Client: The target is the CheB-type methylesterase domain of protein-glutamate methylesterase/protein-glutamine glutaminase 2 from Rhodopseudomonas palustris.

Target sequence: PAPGLVLIGTSTGGPAALNILLPQLPADFPWPVLIAQHLPATFTGAFAKRLDRECALNVVEVDVPRQLEPGTVYIGRGDADVIVAPRPSGLIALSVPARRDYPWHPSVERMVDSALEHYDGKRLLGVLMTGMGDDGATAMTRLQALGGRTIAEAESTAVVWGMPGELVRQGGATLVLPVEEIAAAVIEWGNAD

Starting minibinder: MAKEIEAFLKKYRGDPGELPKTLEGLVFYGVSVATQLVLPGDSSEEAKEEAREMAEKLAEALQ

Modelled complex:
Amino acid sequence: PAPGLVLIGTSTGGPAALNILLPQLPADFPWPVLIAQHLPATFTGAFAKRLDRECALNVVEVDVPRQLEPGTVYIGRGDADVIVAPRPSGLIALSVPARRDYPWHPSVERMVDSALEHYDGKRLLGVLMTGMGDDGATAMTRLQALGGRTIAEAESTAVVWGMPGELVRQGGATLVLPVEEIAAAVIEWGNAD
Amino acid sequence: MAKEIEAFLKKYRGDPGELPKTLEGLVFYGVSVATQLVLPGDSSEEAKEEAREMAEKLAEALQ
Repeated sequence: PAPGLVLIGTSTGGPAALNILLPQLPADFPWPVLIAQHLPATFTGAFAKRLDRECALNVVEVDVPRQLEPGTVYIGRGDADVIVAPRPSGLIALSVPARRDYPWHPSVERMVDSALEHYDGKRLLGVLMTGMGDDGATAMTRLQALGGRTIAEAESTAVVWGMPGELVRQGGATLVLPVEEIAAAVIEWGNAD
Repeated sequence: MAKEIEAFLKKYRGDPGELPKTLEGLVFYGVSVATQLVLPGDSSEEAKEEAREMAEKLAEALQ
């Protein structure tokens, strides 16, 4: 069976949150992980390298088009947006010019919307963690409505309970979990098929 | 550099609790705060300029 996709959005405090979550994912985790962390382009390559040292999974920046395969975490390039796109070889992650109608880049909203164009919603898992504003909340609410599952980081651990709080307010969170508990749920859901 | 990042975080996030224990961790935490300060919202022009200056210093620290 084809793997699903984990989609993670985060902003203020996100690097620390990701450093708690991602190292807990085992080397044989069956789904690729695609991440939009709001950062400038000068930082996203070094950020991916830092996470790669801490994780059992490979962590790479989407600085070139990349096949979406189990075993790898894909970090969207800063100052751009990351999208899921189809190719004859399968689905890829691709960095594209940032759309000015989104205030944050890489846009979580755009990333999730693009995944919904190419995946059955039931094969998607969305995670929205610490950050100001609401980026990703609407698209992740739609992901959940289409049969996917979502996790909002709990207020108790979020540096800023904006983005995850908005997902909760919209009714789009399947679970609300402190950052330390998110990996276990991701693992359970990734293995459930 | 760590003290400067910590001062920036205290000014714009208040007492953030447990901070990353490595300089590299503090750099990325600081960048994540600076990034959200420069975009639309309630941030003053002074805060946006300070955030841009901090991001430049942090980029140099990674080189």

Consultant: Every structure and effect on binding we discuss is a computed prediction, not a measurement.

Client: True or false: the first swap, Y29Q, weakens the binder.

Consultant: True, predicted binding is far weaker. Y29, on binder helix 2, rests against target A16 and V159, and with glutamine no reliable complex emerges. That nonpolar patch probably suits a ring better than an amide.

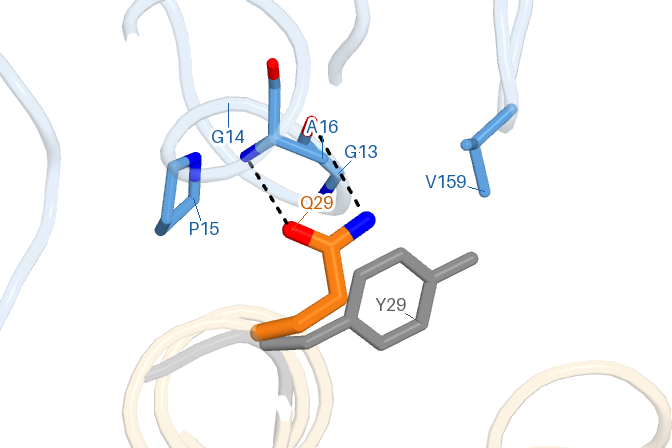
Y29Q beside target G13, G14, P15, A16 and V159, with the old side chain gray, the new one orange and target residues blue. Dashes in these pictures mark polar contacts in a single prediction; some don't hold up in repeat predictions, and the text doesn't count them.

Client: Rate A55L as positive, negative or null for affinity.

Consultant: Strongly negative, by prediction. A55, on binder helix 3, only grazes target F43, and leucine leaves the binding mode uncertain. It may lack room in this design.

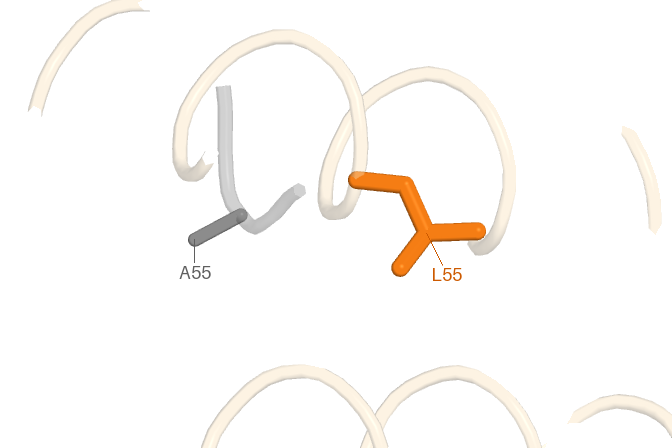
A55L, with no target residue near enough to draw.

Client: How does Y29L+V31F rank against the incumbent?

Consultant: Far below it in predicted binding, with no dependable placement. Binder Y29 loses its ring again, while V31, which sits against target L39, P40 and F43, grows much bulkier. Either swap could be responsible.

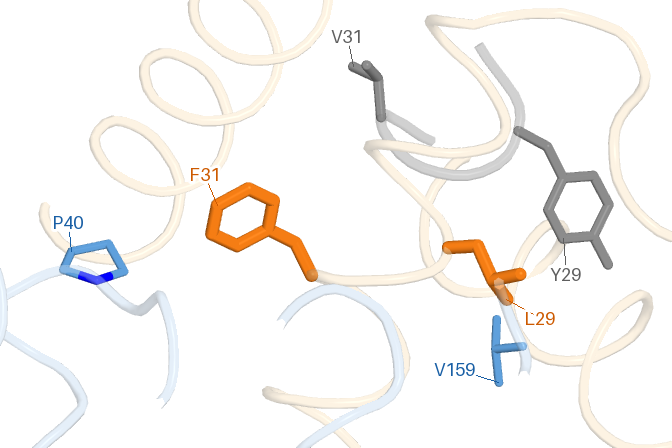
Y29L+V31F near target P40 and V159, with the old binder laid onto the new pose.

Client: Is the F28E variant a stronger binder or a weaker one?

Consultant: Weaker, as modelled. Binder F28 nestles among target P15, F43, A46, F47 and R50, whereas the variant finds no convincing fit. Burying a charge there probably costs more than the nearby arginine can repay.

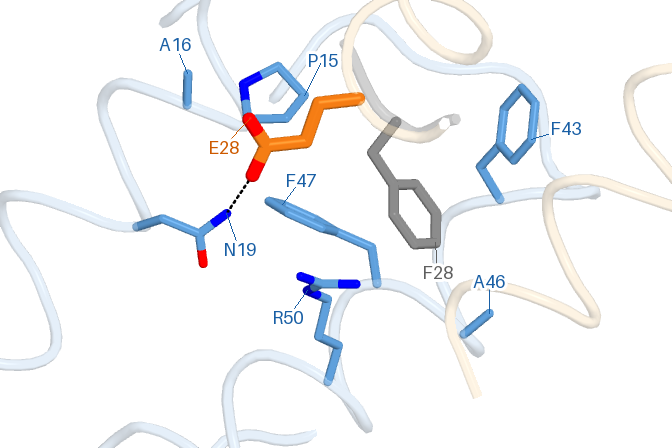
F28E among target P15, A16, N19, F43, A46, F47 and R50.

Client: Is V31A+L39Q deleterious to binding?

Consultant: No, it is predicted to be highly advantageous and becomes the incumbent. Binder A31 keeps target F43 but lets go of target L39 and P40, while binder Q39 lies against target W104 as the leucine did. Elsewhere, binder L62 gains target A46, binder A59 loses target F43, and two hydrogen bonds to target T12 disappear. Alanine may relieve crowding, or glutamine may suit an exposed edge, but the contacts don't settle it.

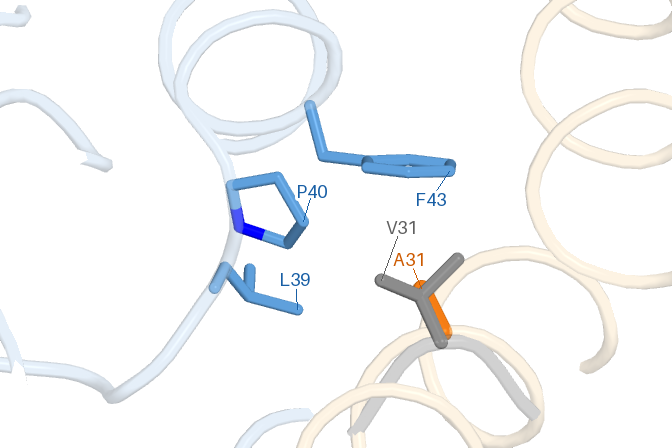
V31A beside target L39, P40 and F43.

Client: Is T35I an improvement over this new incumbent?

Consultant: No, the prediction is a big step backward. Binder T35 touches target H38, and isoleucine gives no trustworthy pose. Replacing the hydroxyl with a larger, greasy branch may crowd this spot.

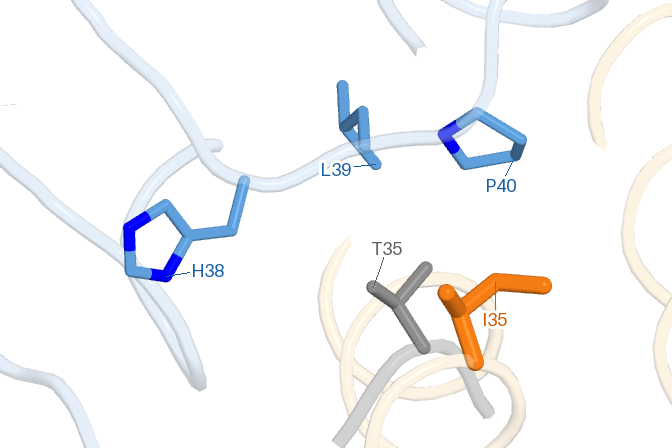
T35I beside target H38, L39 and P40.

Client: True or false: S32D makes binding weaker.

Consultant: True, it is computed to be much weaker. Like serine, binder D32 touches target P15 and hydrogen-bonds to the target's G13 backbone, and it adds target T12. However, binder F28, T35 and Q36 lose target P15, H38 and M132, respectively. The larger, charged group seems to unseat the helix.

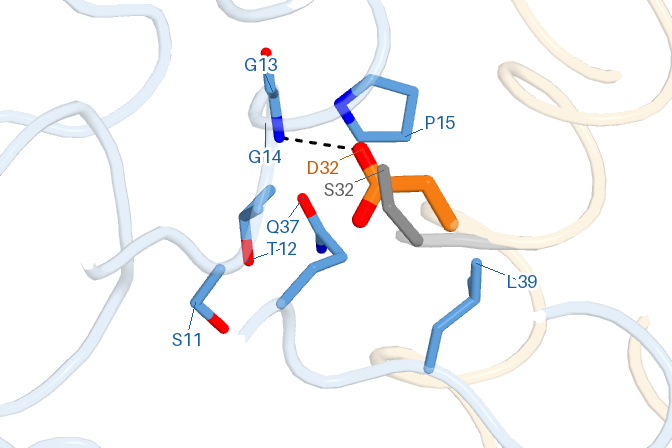
S32D among target S11, T12, G13, G14, P15, Q37 and L39.

Client: How would you rate T35I+Q36L for affinity?

Consultant: Very negative in the prediction, with no settled binding mode. In the incumbent, T35 meets target H38, and Q36 meets target W104 and M132. Since T35I is already damaging alone, this round says little about Q36L.

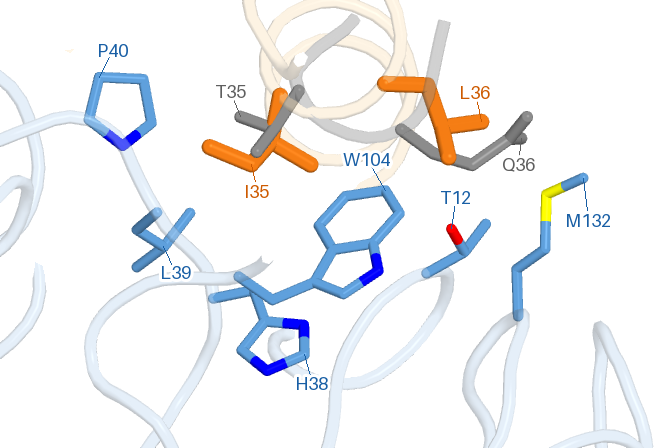
T35I+Q36L with target T12, H38, L39, P40, W104 and M132.

Client: Where does F28L+A59W rank?

Consultant: Far below the incumbent in modelled binding. Binder L28 retains target P15, F47 and R50 but misses F43 and A46. Binder W59 leans on target T42, which alanine only brushed. Binder R13 and Q36 gain hydrogen bonds to the target backbone, though Q36 loses target W104. An underfilled pocket around binder position 28 is plausible, but the tryptophan could also be to blame.

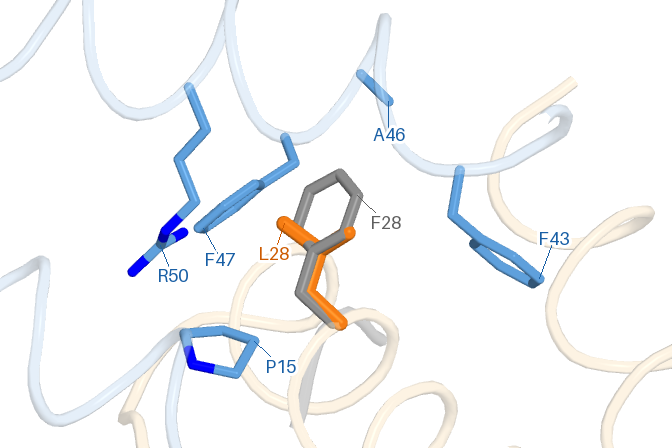
F28L among target P15, F43, A46, F47 and R50.

Client: Which better describes E24Q+L62V, stronger or weaker?

Consultant: Much weaker is the expectation, and its placement is unreliable. Binder E24 forms salt bridges with target R50 and R53, which neutral glutamine cannot do. Binder L62 reaches target F43 and A46, where valine may fall short. The two effects can't be separated.

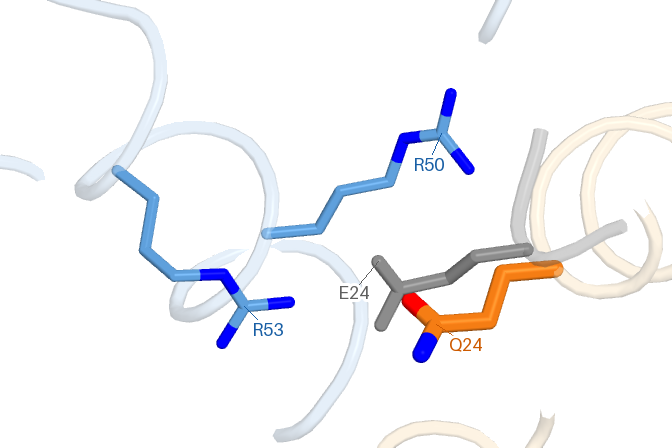
E24Q beside target R50 and R53.

Client: Is Q36F deleterious?

Consultant: Yes, severely so by prediction. Binder Q36 fits against target W104 and M132, and phenylalanine yields no credible complex. A rigid ring probably fits poorly, and it cannot make the hydrogen bonds to target S11 and T12 that glutamine shows in the starting design.

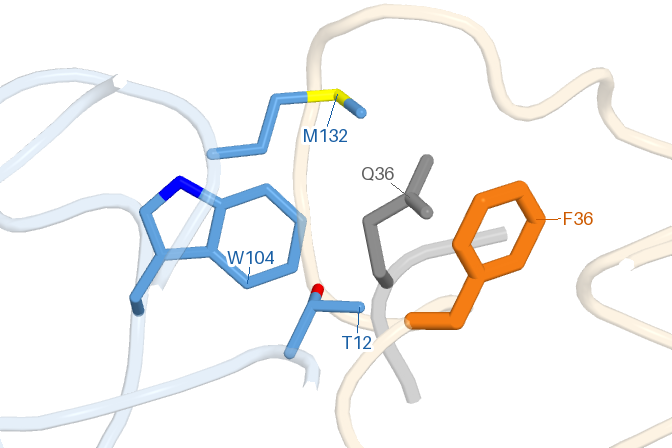
Q36F beside target T12, W104 and M132.

Client: Is P40N in the binder an improvement?

Consultant: Yes, a predicted improvement, and it is carried forward. The loop proline has no steady target contact, whereas asparagine reaches target W104 and M132. Binder Q39 also gains a hydrogen bond to the target's H105 backbone, and binder T35 picks up target L39, although contacts with target A16 and A46 are lost. Removing the rigid proline may let the end of helix 2 settle closer.

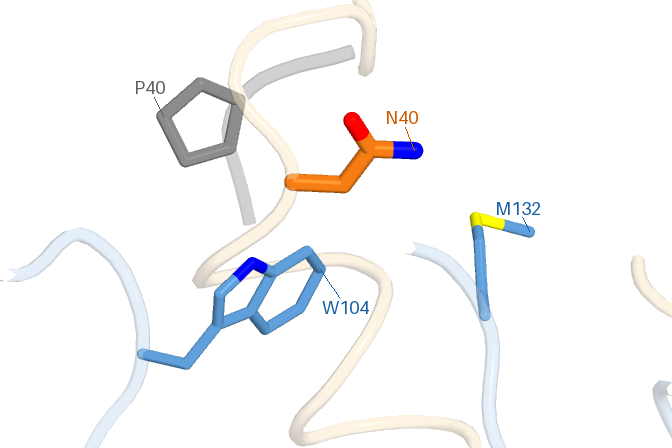
P40N beside target W104 and M132.

Client: True or false: A55L, now made on this incumbent, weakens binding.

Consultant: False, predicted binding is stronger, and this becomes the incumbent. Where alanine only skims target F43, leucine presses against both target P40 and F43. Binder T35 also gains target P40, while binder Q36 loses some packing.

The same swap is strongly unfavorable in the starting design, so context matters. Binder V31 touches those same two target residues there, and trimming it may make room for leucine. That is an inference, since L39Q and P40N are present too.

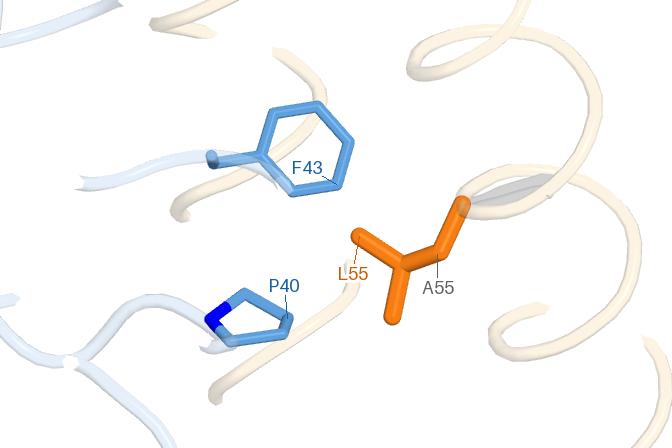
A55L beside target P40 and F43.

Client: Is S32L positive, negative or null for affinity?

Consultant: Sharply negative, as computed. Binder S32 tucks against target T12 and P15 and hydrogen-bonds to the G13 backbone, while the leucine variant has no well-defined pose. Together with S32D, this suggests room for only a small side chain.

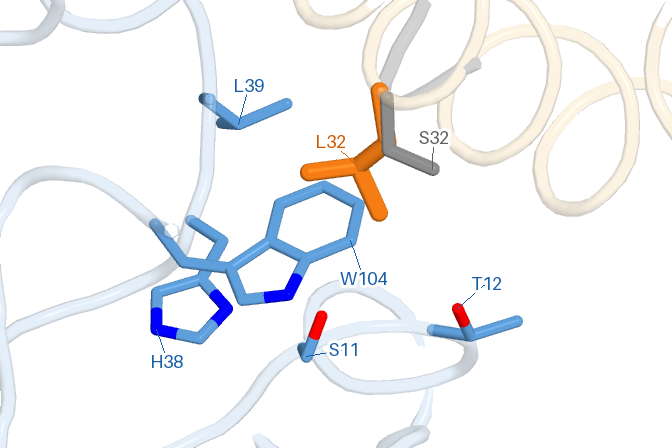
S32L near target S11, T12, H38, L39 and W104, with the old binder laid onto the new pose.

Client: How should T35L be ranked against the incumbent?

Consultant: Below it in expected binding. Leucine keeps threonine's contacts with target H38, L39 and P40 and adds W104. But binder N40 loses target W104, binder L55 loses target P40, and binder Q39 shifts its hydrogen bond from target H105 to P103. As with isoleucine, extra bulk seems unwelcome, here displacing useful neighbors.

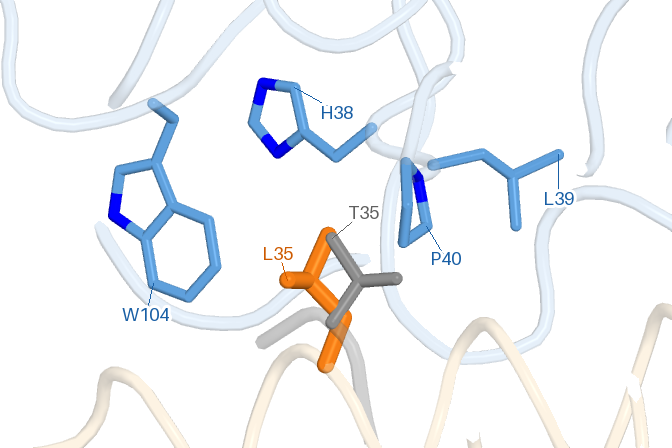
T35L among target H38, L39, P40 and W104.

Client: Which design comes out best overall?

Consultant: The one carrying V31A+L39Q+P40N+A55L, predicted to bind far better than the start, with a confidently modelled interface.

Its sequence: MAKEIEAFLKKYRGDPGELPKTLEGLVFYGASVATQLVQNGDSSEEAKEEAREMLEKLAEALQ

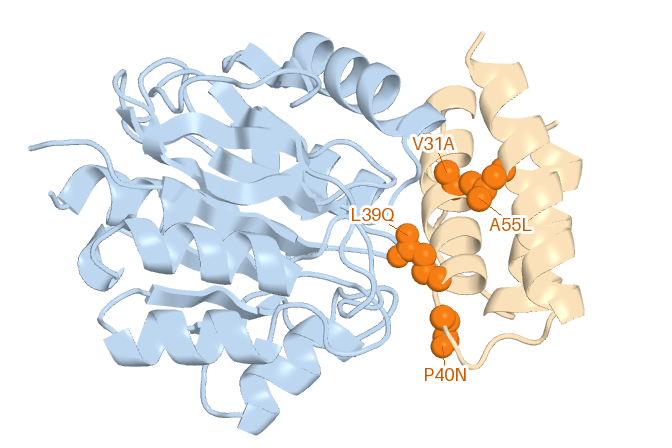
The whole final complex, with the target pale blue, the binder pale orange and side chains that differ from the start as orange spheres.

Client: So what does this target want from a binder?

Consultant: The predictions favor an interface carried by binder helix 2. It offers aromatic F28 to the pocket around target F43 and F47, aromatic Y29 to target V159, and small, polar S32 and T35 to target G13 and H38. Binder Q36 supplies hydrogen bonds to target S11 and T12, and acidic E24 pairs with target R50 and R53, though that charge is never tested alone.

They also favor binder Q39 and N40 beside target W104, and small A31 together with nonpolar L55 over target F43, which binder L58, A59 and L62 help cover. They disfavor an acid at binder position 28, losing the ring at 29, extra bulk at 32, 35 or 36, and L55 in the otherwise unchanged starting design.